Interviewer: The binder covers a patch of strands and loops on an Agenet domain-containing protein, including the tail of the chain.

The target sequence is MHAPQEQPGPAEHTDATAWSPPEEETRPVFQPVEVRFEDGRWAVGRINAWWQAEDGRLWCRLRVMGDGSEARWLPYDPERVSLLPSHGL

The starting design, an 88-residue minibinder, is SAAEILRAFREDMRAIKGGFMMEVEKQSDEKKVDKVFKKYDSRANNIASEFLKKLSSEKDIKKLEEIKDNTIENLKTVRDESIEALRQ

Here is the predicted structure of the unmutated complex.
């Protein structure tokens, strides 16, 4: 029986700059989004890369606009990250 | 209905925001982008907040539709001014 889940989820990283997936496995994109904070406020952001882990879990490189933060790799949570249309008006 | 008007407003506002972000992607000066974005975001949220107040108080559906259309045009103007600011 093989040793279990010492495989790192990105979930082991709580620091914004600590972890990145293998770059060759990422899919670059430009996807505008809205991101929900714990206080219920929505902020505009963008996803500039997708990565799918071996367990099928989807990750996004997300930057929230307007607060000076850098892009971070986070698990994609569609309850907190809503995709914006690219154009329409 | 008021609910249908709100849904249409949200769809239009989200499309305007998405379109603005596509123009932001074309810019490489991150300090300018952050400055312009903060101003855009504040203006857009204030305009949306004013509409939501009118939605809760106005009972005439035809008036609400006109208010919604005017609000969307205002949001488009703010977007266009912000895009111009990005290009300076």
């Amino acid at each position: 029986m093989h040793a279990p889940q010492e495989q790192p989820g990105p979930a082991e990283h709580t620091d914004a700059t600590a972890w990145s997936p293998p770059e060759e496995e990422t899919r670059p994109v430009f996807q505008p989004v809205e991101v929900r904070f714990e206080d219920g406020r929505w902020a505009v952001g963008r996803i500039n890369a997708w990565w799918q882990a071996e367990d099928g879990r989807l990750w996004c490189r997300l930057r929230v606009m307007g607060d000076g933060s850098e892009a971070r790799w986070l698990p994609y949570d569609p309850e907190r990250v809503s995709l914006l249309p690219s154009h329409g008006l | 209905s008021a609910a249908e008007i709100l849904r249409a407003f949200r769809e239009d506002m989200r499309a305007i925001k998405g379109g603005f972000m596509m123009e932001v992607e074309k810019q490489s000066d991150e300090k300018k982008v952050d400055k312009v974005f903060k101003k855009y975001d504040s203006r857009a949220n204030n305009i949306a907040s004013e509409f939501l107040k009118k939605l809760s108080s106005e009972k005439d559906i035809k008036k609400l539709e006109e208010i919604k259309d005017n609000t969307i045009e205002n949001l488009k103007t703010v977007r266009d001014e912000s895009i111009e600011a990005l290009r300076q």

What does that surface offer?

Designer: The target presents nonpolar side chains such as Phe30, Pro32, Val44, Met65 and Leu89, alongside charged Glu34, Arg46 and Arg63. Every structure and outcome here is computed, and none is measured.

Interviewer: The first step edits the binder's first helix: methionine 21 to valine and methionine 22 to asparagine. Met21 rests against the target's Pro32, Val44 and Met65, and Met22 against Phe30, Pro32 and Ser86.

Designer: The pair is expected to reduce affinity. Val21 loses Val44, and Asn22 only grazes Ser86. Shorter side chains probably cover this nonpolar patch less well, despite new hydrogen bonds from the binder's Asp34.

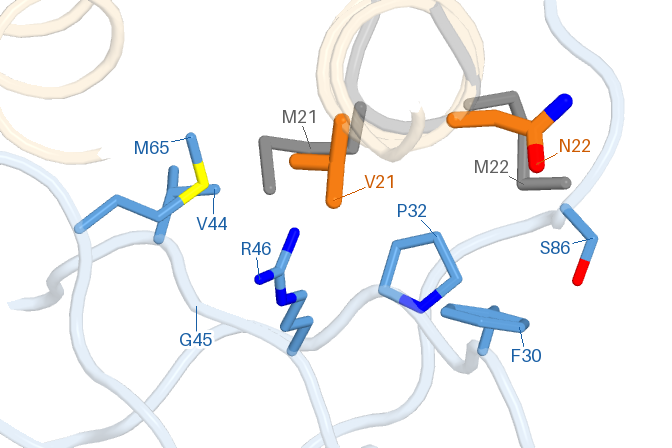
Methionine 21 to valine and methionine 22 to asparagine near the target's Phe30, Pro32 and Val44, with old side chains gray, new ones orange and target residues blue. In every panel, a dashed line is a polar contact in that particular model; only those that persist from model to model count as bonds in the text.

Interviewer: What about glutamate 30 to methionine, in the second helix? The glutamate just brushes the target's Arg63.

Designer: It ranks lower. Met30 only skims Arg46 and Arg63, and a negative charge presumably suits those arginines better.

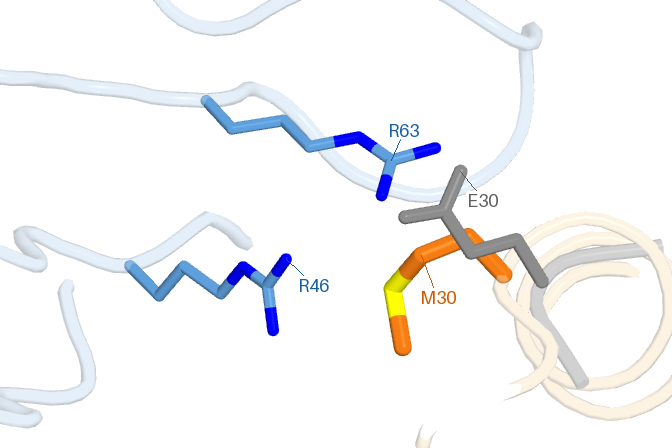
Glutamate 30 to methionine beside the target's Arg46 and Arg63.

Interviewer: Next come aspartate 12 to tyrosine and arginine 14 to glutamine. Asp12 touches the target's Leu89. Arg14 forms a salt bridge with Glu34, hydrogen bonds to Ser82 and the Leu83 backbone, and lies against Leu84.

Designer: This is far inferior by the score, and the binder cannot be placed reliably. Losing the arginine's network is a plausible cause, but the tyrosine may contribute.

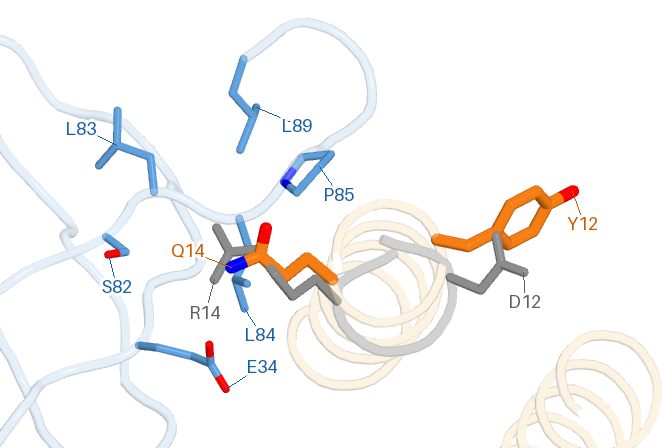
Aspartate 12 to tyrosine and arginine 14 to glutamine near the target's Glu34, Ser82 and Leu89.

Interviewer: And aspartate 12 to lysine alone, at that spot by the target's Leu89?

Designer: That is predicted to bind more tightly and becomes the best design so far. Lys12 makes no lasting contact with the target, so the contacts don't explain the gain.

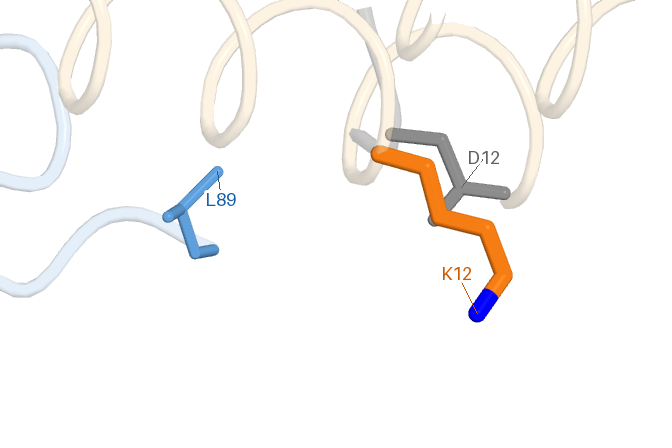
Aspartate 12 to lysine near the target's Leu89.

Interviewer: With Lys12 in place, how does aspartate 41 to methionine fare? This second-helix aspartate lightly touches the target's Val44.

Designer: It is computed to be strongly unfavorable. Met41 settles against Val44, a seemingly good nonpolar match, which leaves the drop unexplained.

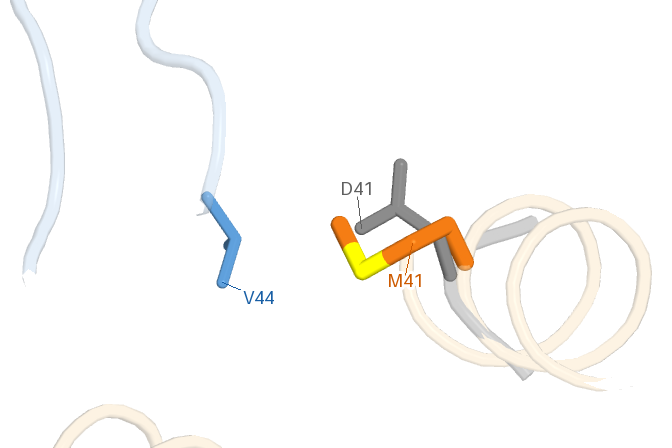
Aspartate 41 to methionine beside the target's Val44.

Interviewer: One turn along is asparagine 45 to glutamine. The asparagine has no consistent contact with the target.

Designer: The design ranks lower. Gln45 also stays clear, while the binder's Ala15 loses a contact with the target's Pro85, so any effect seems indirect.

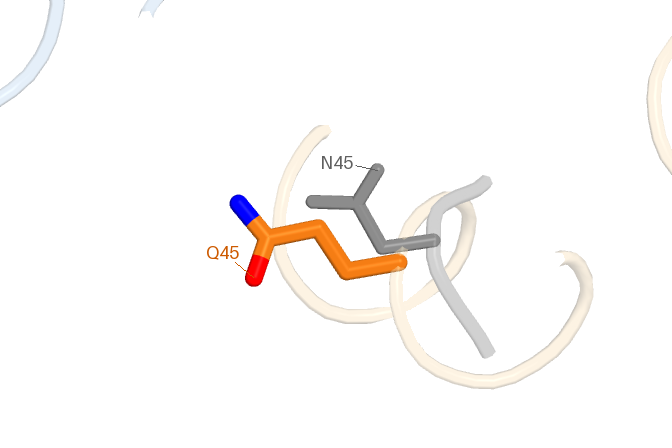
Asparagine 45 to glutamine, with no target residue close enough to draw.

Interviewer: Suppose asparagine 45 to glutamine comes with alanine 15 to valine, where that first-helix alanine meets the target's Pro85.

Designer: That too is inferior by the score. Val15 keeps the Pro85 contact and Gln45 gains none, so the extra bulk appears to offer no rescue.

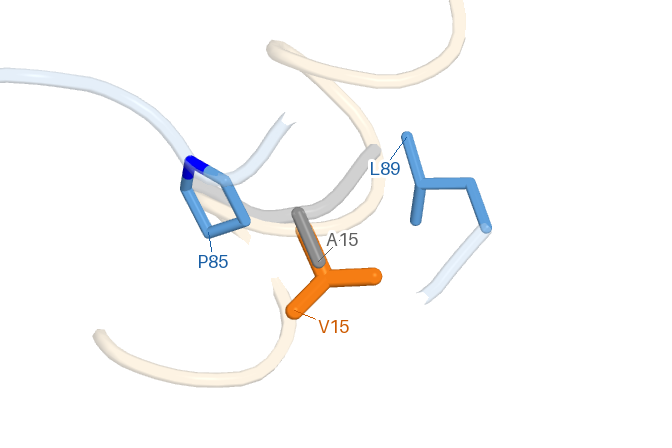
Alanine 15 to valine near the target's Pro85 and Leu89.

Interviewer: Now asparagine 45 to glutamine joins glycine 19 to valine. The glycine, in the first helix, sits just within reach of the target's Pro85 and Gly88.

Designer: This is predicted to bind much more weakly. Val19 grazes Pro85, His87 and Gly88, and the binder's Ala15 loses Pro85. Since the glutamine alone costs less, the valine may be crowding the target's tail.

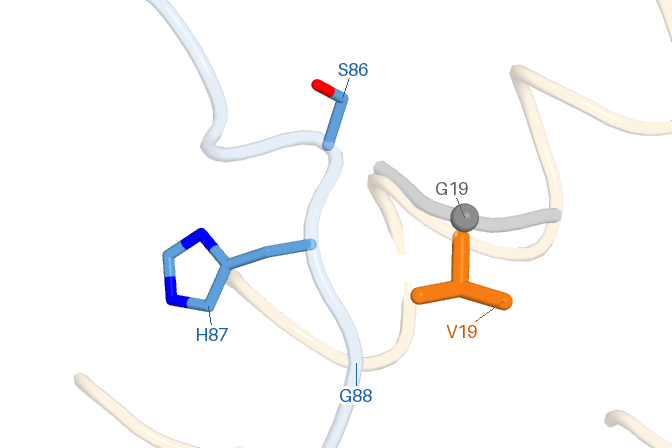
Glycine 19 to valine near the target's Ser86, His87 and Gly88.

Interviewer: What of glutamate 25 to glycine with lysine 38 to glutamine? Glu25, in the first helix, leans on the target's Phe30 and pairs with Arg46. Lys38, in the second, touches Gly66.

Designer: The step is expected to reduce affinity. The salt bridge disappears and both remaining contacts become faint. Glycine also tends to destabilize helices, though neither edit is isolated.

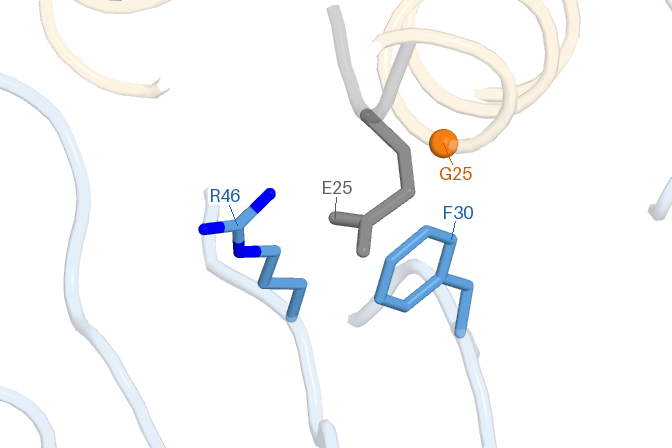
Glutamate 25 to glycine near the target's Phe30 and Arg46.

Interviewer: Then aspartate 41 to methionine and asparagine 45 to glutamine arrive together, where the old residues offer only a light touch on the target's Val44.

Designer: The combination is superior by the score and becomes the best design so far, although each edit alone ranks lower. Neither new side chain holds on to the target, but the binder shifts. Its Arg43 now engages the target's Leu89, and Asn74 in the third helix reaches Val44. Meanwhile Met21 loses Met65, Phe37 loses Val44, and Glu30 loses a salt bridge to Arg63. The pair seems to work by favoring a different seating.

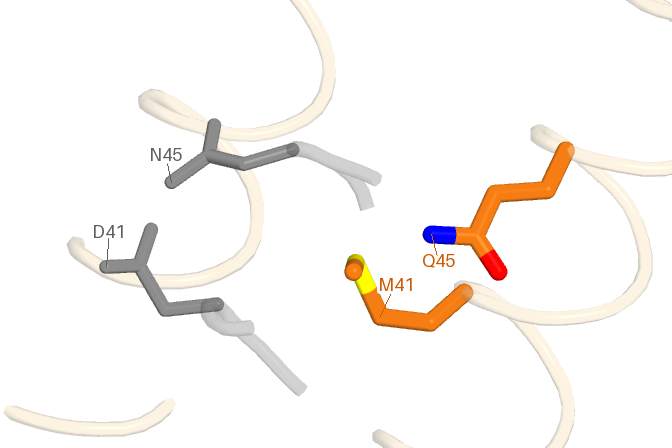
Aspartate 41 to methionine and asparagine 45 to glutamine, with the old binder laid onto the new pose and no target residue close enough to draw.

Interviewer: From there, take lysine 17 to glutamine and methionine 22 to phenylalanine. Lys17 forms a salt bridge with the target's Glu34, and Met22 lies against Phe30, Pro32 and Ser86.

Designer: This is expected to enhance affinity, and both edits carry forward. Gln17 hydrogen bonds to Glu34 and Trp42 and touches Val44, while Phe22 adds Pro85 to the methionine's partners. The binder's Arg10 also picks up Glu34 and Trp42, and Tyr40 meets Gly88. An aromatic ring plausibly suits the prolines, and an amide can both donate and accept hydrogen bonds, but the credit cannot be divided.

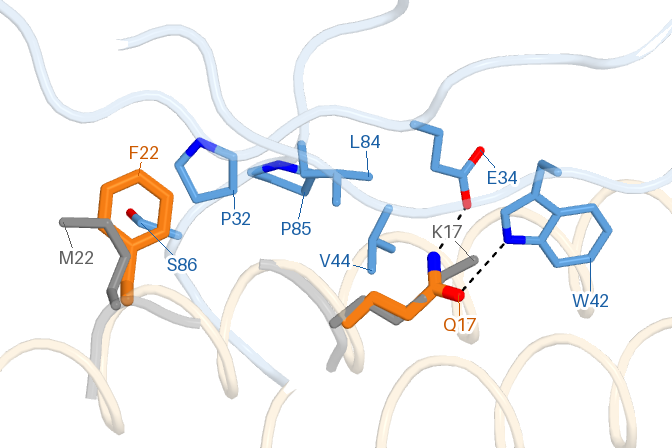
Lysine 17 to glutamine and methionine 22 to phenylalanine near the target's Pro32, Glu34, Trp42 and Pro85.

Interviewer: How about lysine 12 to tryptophan and phenylalanine 22 to leucine? Lys12 now touches the target's Leu89, and Phe22 spans Phe30, Pro32, Pro85 and Ser86.

Designer: The result ranks far below the best design so far. Trp12 finds no stable partner and Leu22 keeps only Ser86. The binder moves, its Arg14 loses the Glu34 salt bridge, and its Arg10 nears the like-charged Arg36 of the target. Either edit might be unseating it.

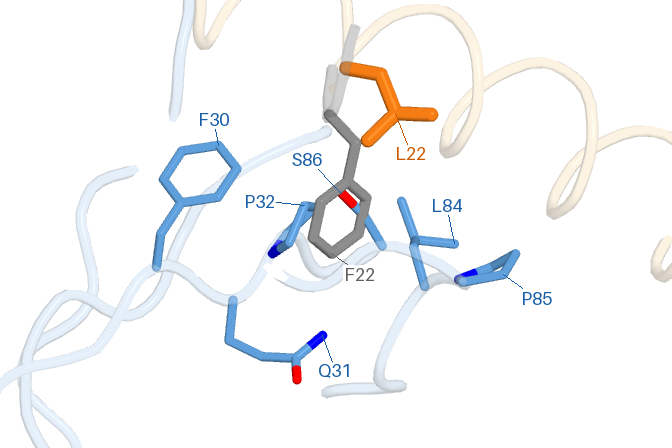
Phenylalanine 22 to leucine near the target's Phe30, Pro32, Pro85 and Ser86.

Interviewer: In the third helix, consider asparagine 70 to serine and asparagine 74 to glutamine. Both asparagines hydrogen bond to the backbone of the target's Trp42. Asn70 also lies against Arg41 and Trp42, and Asn74 against Ala43 and Val44.

Designer: They are computed to be highly unfavorable. Ser70 falls out of contact. Gln74 keeps its partners and adds a bond to the Val44 backbone, yet the binder's Gln17 loses its hydrogen bonds. Side-chain length probably matters along this strand.

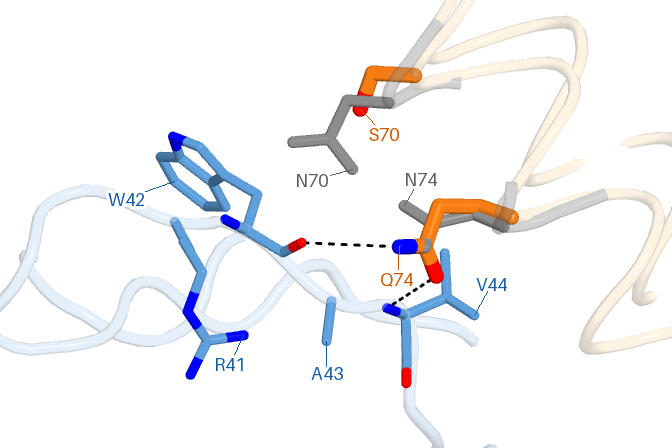
Asparagine 70 to serine and asparagine 74 to glutamine along the target's Arg41, Trp42, Ala43 and Val44.

Interviewer: Next are arginine 10 to valine and isoleucine 47 to tyrosine. Arg10, in the first helix, pairs with the target's Glu34 and rests on Trp42. Ile47, in the second, brushes Leu89.

Designer: The prediction is weaker binding. Tyr47 sits more fully against Leu89, but Val10 reaches nothing, and the binder's Tyr40 and Arg43 let go of Gly88. The added nonpolar contact apparently cannot offset those losses.

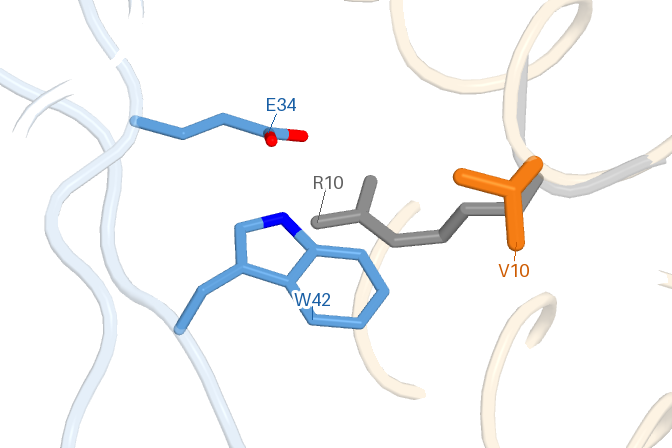
Arginine 10 to valine near the target's Glu34 and Trp42.

Interviewer: And glutamine 17 to alanine with phenylalanine 22 to methionine? Gln17 bonds to the target's Glu34 and Trp42, and Phe22 covers the patch from Phe30 to Pro85.

Designer: That ranks lower. Ala17 cannot make those hydrogen bonds and only skims Val44 and Leu84, while Met22 gives up Pro85. Either loss could account for it.

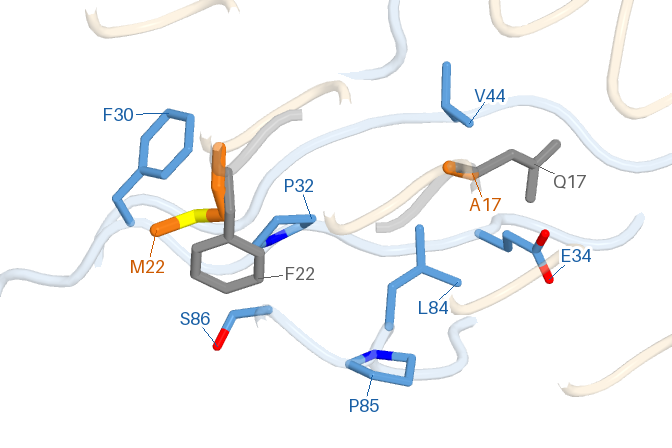
Glutamine 17 to alanine and phenylalanine 22 to methionine near the target's Pro32, Glu34, Val44 and Pro85.

Interviewer: What happens with asparagine 74 to tryptophan alone, where the asparagine meets the target's Trp42 backbone, Ala43 and Val44?

Designer: It is expected to reduce affinity sharply, and no dependable binding arrangement emerges. The large ring likely cannot fit where a small amide lies against the strand.

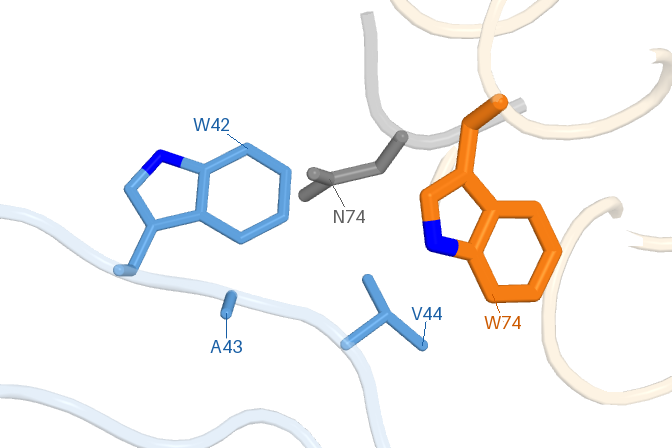
Asparagine 74 to tryptophan beside the target's Trp42, Ala43 and Val44.

Interviewer: Now arginine 10 to glycine and glutamate 25 to serine. Arg10 contacts the target's Glu34 and Trp42, and Glu25 contacts Phe30 and Arg46.

Designer: The design is far inferior by the score. Gly10 loses its partners, Ser25 keeps only Phe30, and the binder's Phe22 comes away from Pro32 and Pro85. Removing salt bridges at both ends probably loosens the first helix's hold.

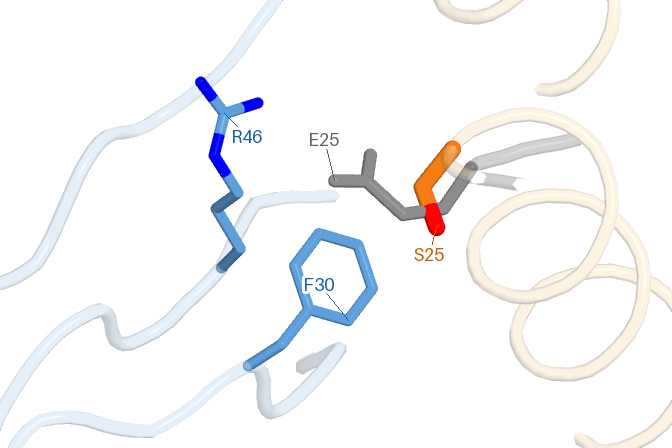
Glutamate 25 to serine near the target's Phe30 and Arg46.

Interviewer: What about phenylalanine 22 to isoleucine with asparagine 74 to valine? The ring reaches the target's Pro85 among others, and the amide bonds to the Trp42 backbone.

Designer: This is predicted to bind far more weakly. Ile22 loses Pro85, Val74 retains only Val44, and the binder's Gln17 loses its hydrogen bonds. Valine's side chain cannot bond to a backbone, and isoleucine probably lacks the ring's reach.

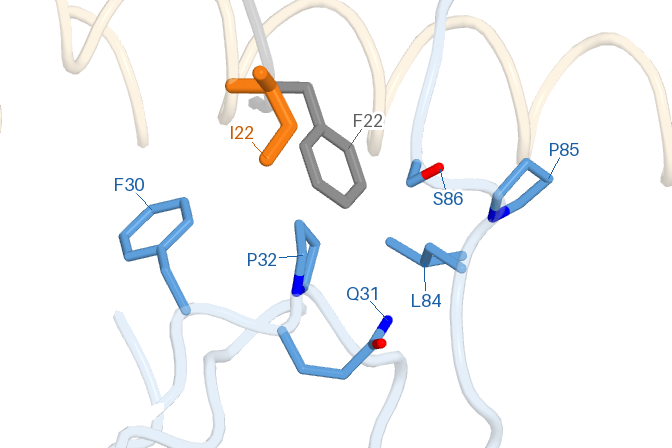
Phenylalanine 22 to isoleucine near the target's Phe30, Pro32, Pro85 and Ser86.

Interviewer: Then there is glutamate 25 to arginine with valine 78 to phenylalanine. Glu25 meets the target's Phe30 and Arg46, and Val78, in the third helix, touches Met65.

Designer: That is computed to be strongly unfavorable. Arg25 keeps Phe30 and Phe78 keeps Met65, but the salt bridge is gone, as are the binder's contacts with Gly88. A positive charge likely suits Arg46 poorly, though the bulkier ring may share the blame.

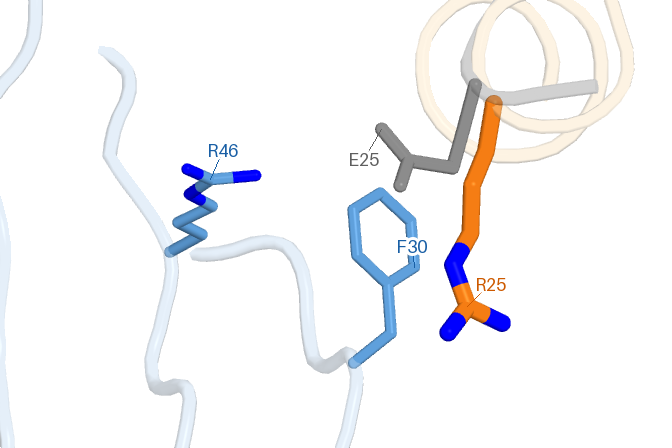
Glutamate 25 to arginine near the target's Phe30 and Arg46.

Interviewer: Which design is best overall?

Designer: The one carrying Lys12, Gln17, Phe22, Met41 and Gln45. It ranks far above the start, and its interface is predicted with confidence.

Its sequence is SAAEILRAFREKMRAIQGGFMFEVEKQSDEKKVDKVFKKYMSRAQNIASEFLKKLSSEKDIKKLEEIKDNTIENLKTVRDESIEALRQ

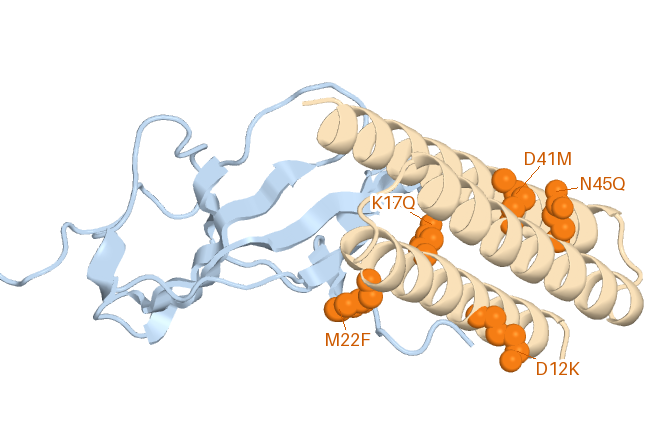
The whole final complex, with the target pale blue, the binder pale orange and side chains that differ from the start as orange spheres.

Interviewer: So what does this target want from a binder?

Designer: On the first helix, the predictions favor arginines at 10 and 14 for the target's Glu34, a hydrogen-bonding glutamine at 17, and glutamate at 25 for Arg46. They favor methionine at 21 against Pro32 and Val44, and an aromatic ring at 22 between Phe30 and Pro85. The binder's Lys12, Ala15, Ile16, Tyr40 and Arg43 hold the target's tail, while Met41 and Gln45 are favored only as a pair.

On the third helix, they favor compact amides at 70 and 74 for the Trp42 backbone. The binder's Glu73 and Glu81 pair with the target's Arg41 and Arg63, and Thr77 and Val78 touch Met65. Much of this rests on paired edits or modelled contacts alone, but the predictions argue against bulk at 19 or 74, smaller side chains at 21 and 22, and removing or reversing the charges that face Glu34 and Arg46.